Editing a minibinder against a CheW-like protein

The target is a CheW-like domain-containing protein from Magnetospirillum.

Target sequence: MDAAAKGDGLAVVTFRLGGHSFGFGAEWVAEVVPNAWLARPPALPAMAAGLLDLGGTAITVLRGDLLLGLPEQSFGLDASILVMKGQKGRVGLLTGRVDGVRDLQSFTYQPVDGENNFQGCLRAQLVSDGFVVHLLDWPRMLGAEEQARLAEFEDRATQRLALWDDTPS

Starting binder sequence: MEDIKELVKKILKKLEKRPTAIIDLPSGYIFVYLLEDGSLEVKPQIRAKDLNNEEKRKEIKRYGREIKKELKEVLQ

Here is the predicted structure of the unmutated complex.
């Protein structure tokens, strides 16, 4: 086993979606916040659930179910938004309940064998006593060109949010 | 410490426009939801960078409790 592949101190944020358990390396996750009302202006990108105003900044929140090729899910107040790090800013990902943060070393790492890969986003399967977490690769899930399009949309949306909130803080 | 009465005024103003108000504080966020039955739910949320900071965790939870208490008093 390659010691470098195990990586000391690596953490995985785990969550539920579409009857599955998924995870991201914690290095990709800026915040975990509960679901909230999302603005839905015209020209919202096809994969977006809406815009979240978090601290005065508009964050596009994408549908996790759609990005992973899952059947469309219903999201209530027990759902979560993972605020993901990006090159041009932060992007939200609407998911089910976040279960917590676990050490990567608490799992047996199994490389993907080419079967169900959730729209090419699956990096590995993490196994612990029959429990499986599908480890996702955030850059595969939202590439640089897609991030650039979101940045352009967010610039327009930030302007619109300022029009909705007449009082600067 | 932020003035709870002023935070509640800000929350109620935000809730006039949308069913979720989010207040950004040094110790975290406070999410307040206007539910379909007309009741309010308050969720304190610690920042990801502060998950192991017990002082900030206690502080954001205290804000949540105080805001919930003040909301009940204002809405009686």
């Amino acid at each position: 086993m390659d010691a470098a592949a195990k990586g000391d101190g690596l953490a995985v944020v785990t969550f539920r979606l579409g009857g599955h358990s998924f995870g991201f390396g914690a290095e990709w996750v800026a915040e975990v916040v509960p679901n909230a009302w999302l603005a839905r202006p015209p020209a919202l990108p096809a994969m977006a659930a809406g815009l979240l105003d978090l601290g005065g900044t508009a964050i596009t929140v994408l549908r996790g179910d759609l990005l992973l090729g899952l059947p469309e899910q219903s999201f209530g107040l027990d759902a979560s938004i993972l605020v993901m790090k990006g090159q041009k800013g932060r992007v939200g990902l609407l998911t089910g309940r976040v279960d917590g943060v676990r050490d990567l070393q608490s799992f047996t790492y199994q490389p993907v064998d080419g079967e169900n890969n959730f729209q090419g986003c699956l990096r590995a399967q993490l196994v612990s006593d029959g429990f499986v977490v599908h480890l996702l690769d955030w850059p595969r899930m939202l590439g640089a060109e897609e991030q650039a399009r979101l940045a352009e949309f967010e610039d327009r949306a930030t302007q619109r949010l300022a029009l909705w909130d007449d009082t600067p803080s | 410490m932020e003035d709870i009465k002023e935070l509640v005024k800000k929350i109620l103003k935000k809730l006039e426009k949308r069913p979720t108000a989010i207040i950004d504080l040094p110790s975290g966020y406070i999410f307040v939801y206007l539910l379909e039955d007309g009741s309010l739910e308050v969720k304190p949320q610690i920042r990801a960078k502060d998950l192991n900071n017990e002082e900030k965790r206690k502080e954001i939870k205290r804000y949540g409790r105080e805001i919930k208490k003040e909301l009940k008093e204002v809405l009686q």

All structures and outcomes here are computed rather than measured, and come from evaluating the interface of each predicted complex.

What happens when the binder takes P19→S, I22→Y and Q45→L together? It ranks far lower than the starting design, which remains the reference, the design to beat. Originally, binder P19 rests against target W37, I22 only grazes the target, and Q45 hydrogen-bonds to the backbone of target V32 while touching V33 and P34. The variant cannot be placed reliably on the target, so its contacts cannot explain the loss.

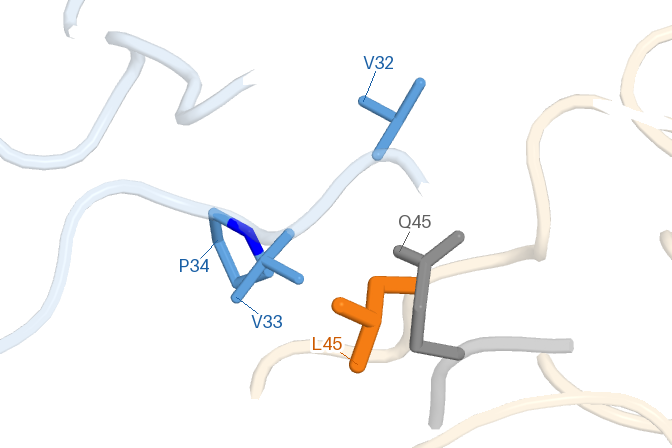
Binder edit Q45→L beside target V32, V33 and P34, with the old side chain in gray, the new one in orange and target residues in blue. Dashes in these pictures mark polar contacts in a single prediction; a bond that most other predictions lack is treated as absent in the text.

What does A48→I do in a binder loop? The modelled interface improves, and this design becomes the reference. Alanine contacts only target E31. Isoleucine keeps that contact and its backbone hydrogen bond, and also reaches target V29 and V101. The larger hydrophobic side chain probably helps by covering valines that a methyl group cannot reach.

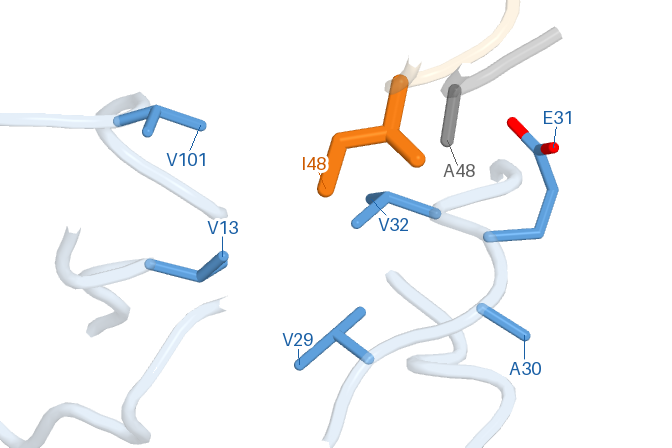
Binder edit A48→I among target V13, V29, E31 and V101.

How does the binder fare with I22→L, L35→N and E41→N? It ranks far worse, and the reference stands. Binder L22 now meets target P34 and A36, while positions 35 and 41 lose their faint contact with target L77. The binder shifts, gaining polar links to target E31 but losing other contacts, including the hydrogen bond from binder Y33 to the backbone of target N35. The rearrangement may cost more than it returns.

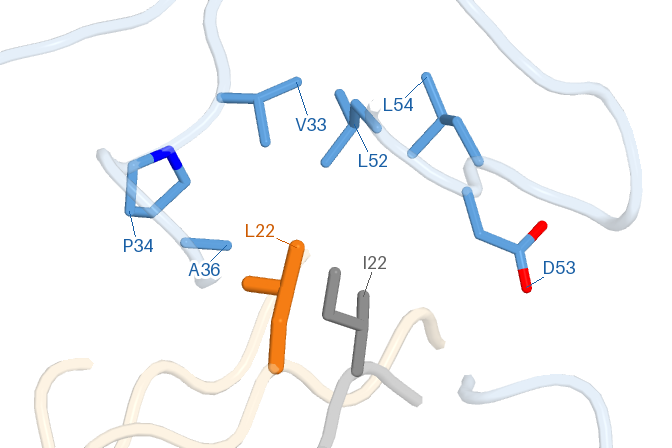
Binder edit I22→L near target P34, A36 and L52 to L54.

What comes of combining I48→F, K49→E and N52→G? Computed binding goes up, and all three edits enter the reference. Binder F48 keeps the isoleucine's contacts and adds target V13, A26, A30 and V32, although binder L51 leaves target V101. Positions 49 and 52 have no lasting target contact before or after. An aromatic ring filling a largely hydrophobic patch is the likeliest cause, but this round does not isolate it.

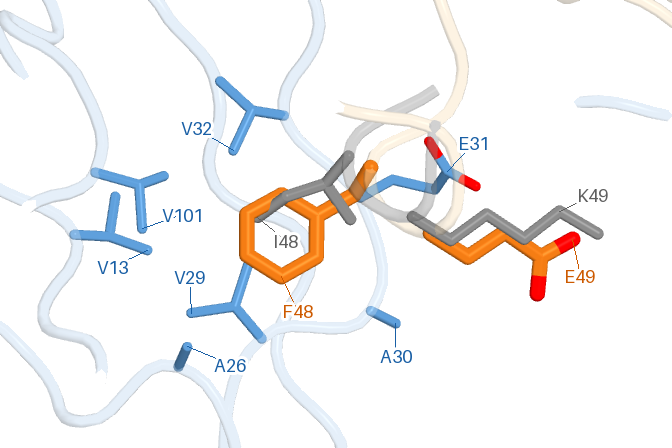
Binder edits I48→F and K49→E with target V13, A26, V29 to V32 and V101.

Does lengthening an acidic side chain with D24→E matter? The ranking hardly moves, so the reference keeps D24. The extra methylene brings closer contact with target G55, and binder R47 forms a salt bridge with target E31. These additions yield no clear predicted benefit.

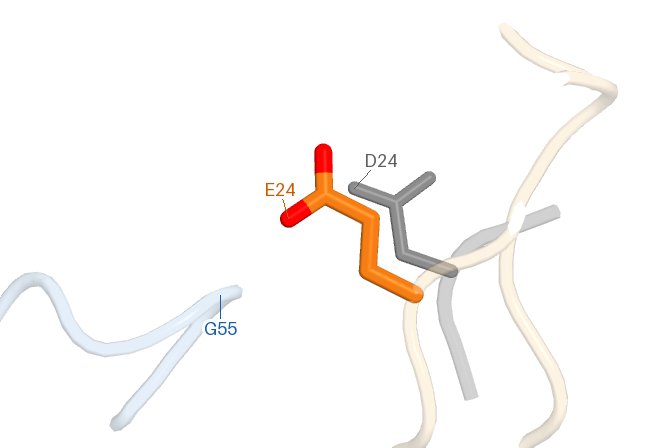
Binder edit D24→E next to target G55.

How does a different ring, F48→H, compare? The modelled interface deteriorates sharply, and F48 stays. Histidine still touches target V29, A30 and E31, but loses V13, A26, V32 and V101 along with the backbone hydrogen bond to E31, and the binder changes position. As a lone edit, it suggests that a smaller, more polar ring suits this hydrophobic patch poorly.

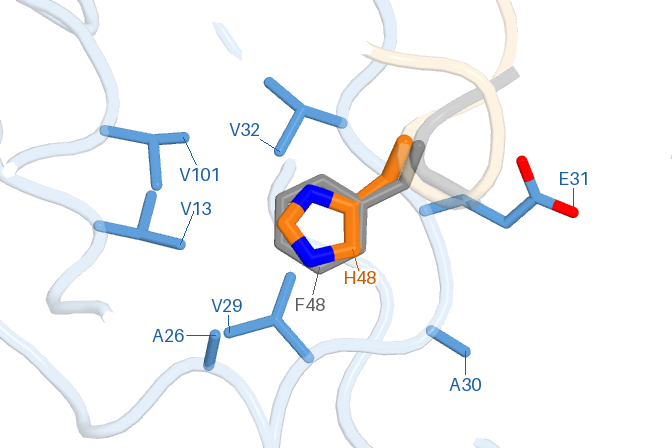
Binder edit F48→H with target V13, A26, V29 to V32 and V101.

What follows from P19→E, I22→L and F31→V? The set is expected to reduce affinity greatly and is dropped. Binder E19 gives up proline's contact with target W37. Where binder F31 spans target V33, P34 and A36, the smaller valine reaches only P34. Binder L22 picks up target V33 and A36, but other contacts fall away. Reduced nonpolar coverage is a plausible cause, though no single edit can be blamed.

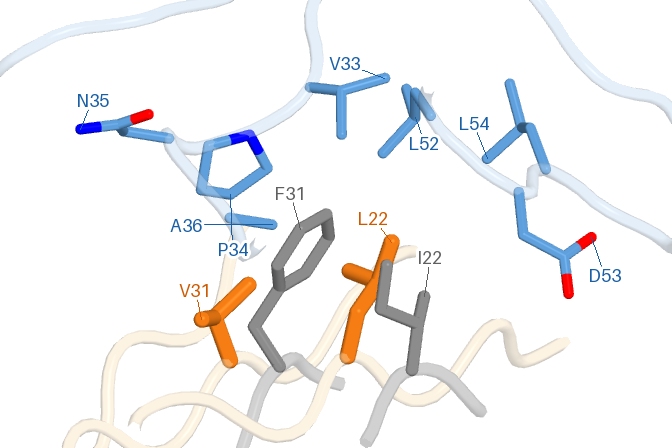
Binder edits F31→V and I22→L near target V33 to A36 and L52 to L54.

And what of P19→D with I22→M? This pair ranks far lower, leaving the reference unchanged. Binder M22 lies more fully against target L54 than isoleucine does, but D19 only brushes target W37, and binder T20 loses its hydrogen bond to that tryptophan's backbone. A short, charged side chain may be a poor partner for the indole ring, although methionine could share responsibility.

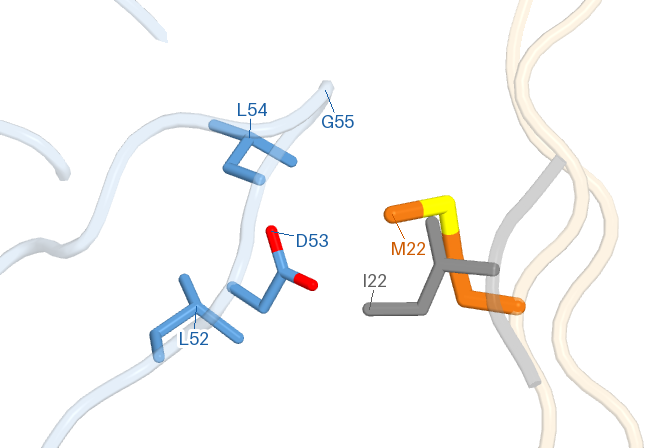
Binder edit I22→M beside target L52, D53, L54 and G55.

Where do P19→W and Q45→V take the design? It ranks higher and becomes the reference. Binder W19 keeps the contact with target W37 and extends to A36 and L77. V45 retains target P34 but gives up V33 and the hydrogen bond to V32, while binder Y29 gains a hydrogen bond to target E31. Tryptophan's broad surface may outweigh those losses, but neither edit is tested alone.

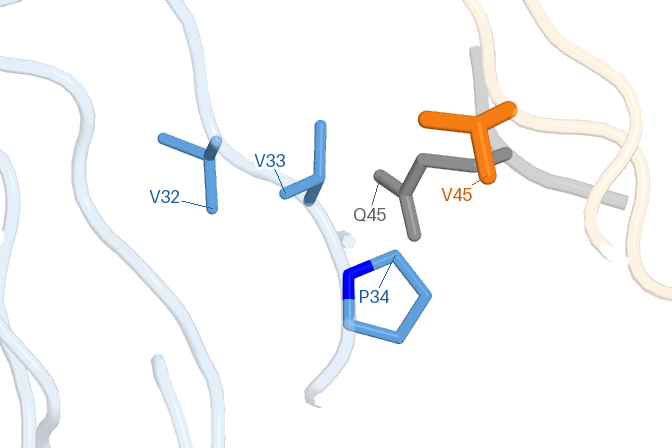
Binder edit Q45→V beside target V32, V33 and P34.

What is the effect of Y29→L plus L51→M? Computed binding stays about level, and neither edit is kept. Binder L29 loses tyrosine's hydrogen bond to target E31 and only skims V33 and L54. At binder position 51, methionine trades target M1 and A3 for V101. The changes may offset each other, or both may matter little.

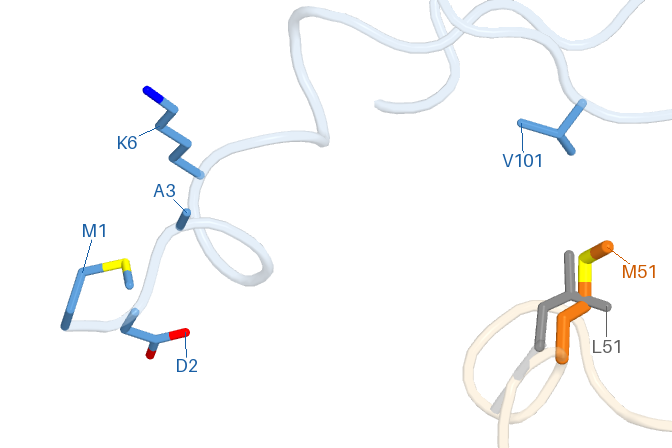
Binder edit L51→M with target M1, A3, K6 and V101.

How do R18→M, K43→Y and F48→P perform together? The design ranks far worse and is set aside. In the reference, binder R18 lies against target W37, K43 against target P34, and F48 across the hydrophobic patch. The variant has no trustworthy placement. Proline lacks both the aromatic ring and a backbone NH, which makes it a suspect, but the other edits may contribute.

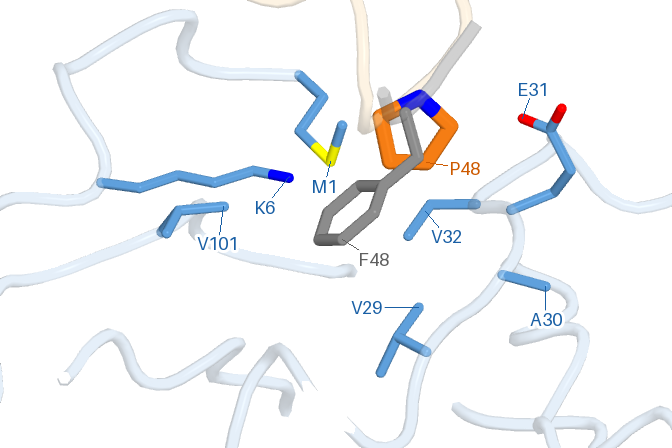
Binder edit F48→P, overlaid on the reference pose, near target V29 to V32 and V101.

Does shortening a loop side chain with E49→D change anything? The design ranks about the same, and E49 remains. Glutamate only just reaches target K6, and aspartate makes no persistent contact. The charge is preserved, and that marginal touch seems to count for little.

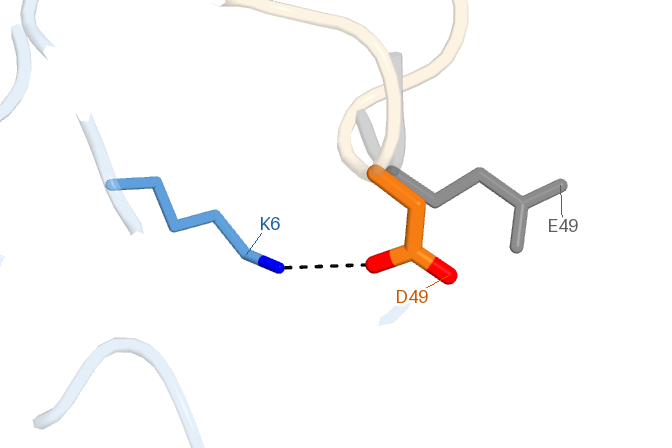
Binder edit E49→D near target K6.

What happens with I22→F, Y33→N and K43→D in the binder's strands? Computed binding goes down steeply, and the reference holds. Before the edits, binder Y33 hydrogen-bonds to the backbone of target N35 and leans on L77, K43 meets target P34, and I22 sits just at the target's surface. No dependable bound arrangement emerges afterward, so crowding at 22 and lost contacts at 33 and 43 are only possible explanations.

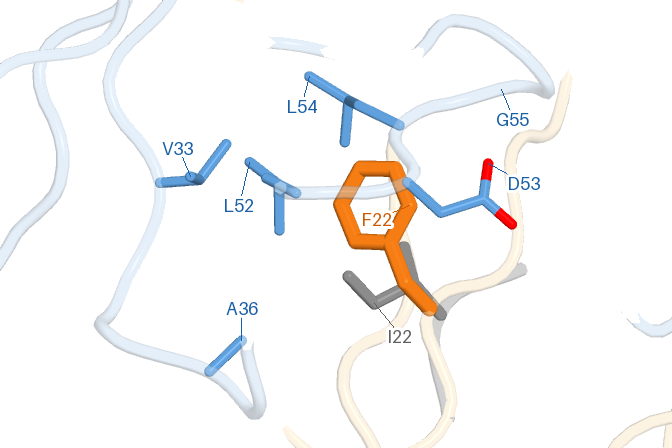
Binder edit I22→F, overlaid on the reference pose, near target V33, A36 and L52 to G55.

How does T20→M fare on its own? The ranking is essentially unchanged, so T20 stays. Methionine touches target A36 and W37 as threonine does, but the hydrogen bond to the W37 backbone disappears, and binder W19 loses target A36. That bond appears dispensable here, perhaps because nonpolar contact makes up for it.

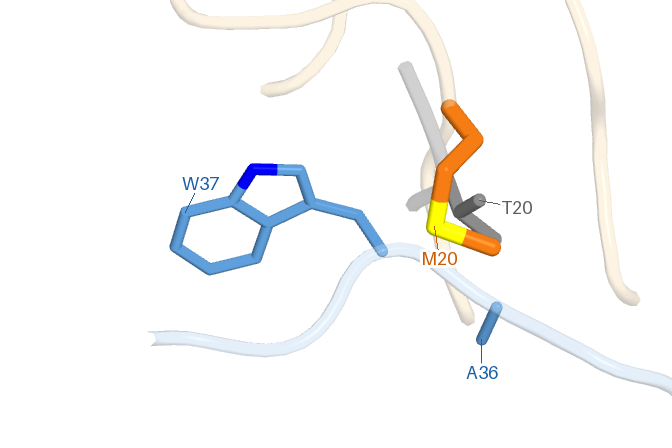
Binder edit T20→M beside target A36 and W37.

What does removing a hydroxyl with Y29→F do? Predicted affinity is much the same, and the reference keeps Y29. Phenylalanine loses the hydrogen bond to target E31, yet still lies against E31 and L54 and adds V33. Together with the earlier leucine round, this suggests that the hydroxyl is not essential.

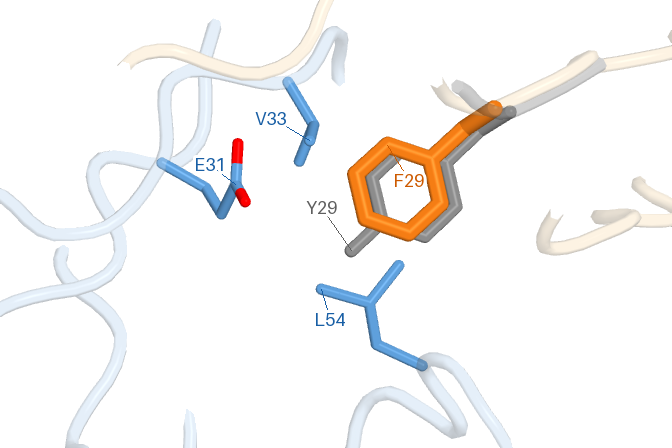
Binder edit Y29→F with target E31, V33 and L54.

The best design overall is the reference established by P19→W and Q45→V. It also carries A48→F, K49→E and N52→G relative to the start, ranks far higher than that design, and has a confidently predicted interface.

Final binder sequence: MEDIKELVKKILKKLEKRWTAIIDLPSGYIFVYLLEDGSLEVKPVIRFEDLGNEEKRKEIKRYGREIKKELKEVLQ

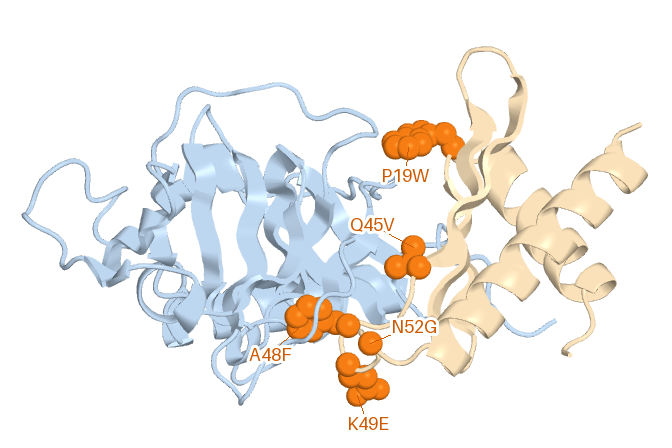
The final complex, with the target in pale blue, the binder in pale orange and side chains that differ from the start as orange spheres.

Against this target, the predictions favor large hydrophobic side chains in two binder loops. The clearest case is position 48, where phenylalanine covers the patch around target V13, V29, V32 and V101. At position 19, tryptophan spans target A36, W37 and L77, though its gain is seen only alongside V45. In the binder's strands, the favored design keeps aromatic F31 over target V33, P34 and A36, Y33 at target N35 and L77, and K43 and V45 against target P34. Binder positions 20, 24, 29, 49 and 51 tolerate the replacements tried.

The predictions most directly disfavor histidine at binder position 48. They also suggest avoiding proline there, small polar or acidic residues at 19, smaller side chains at 31 and 33, and replacements for I22, although each of these appears only in combination with other edits.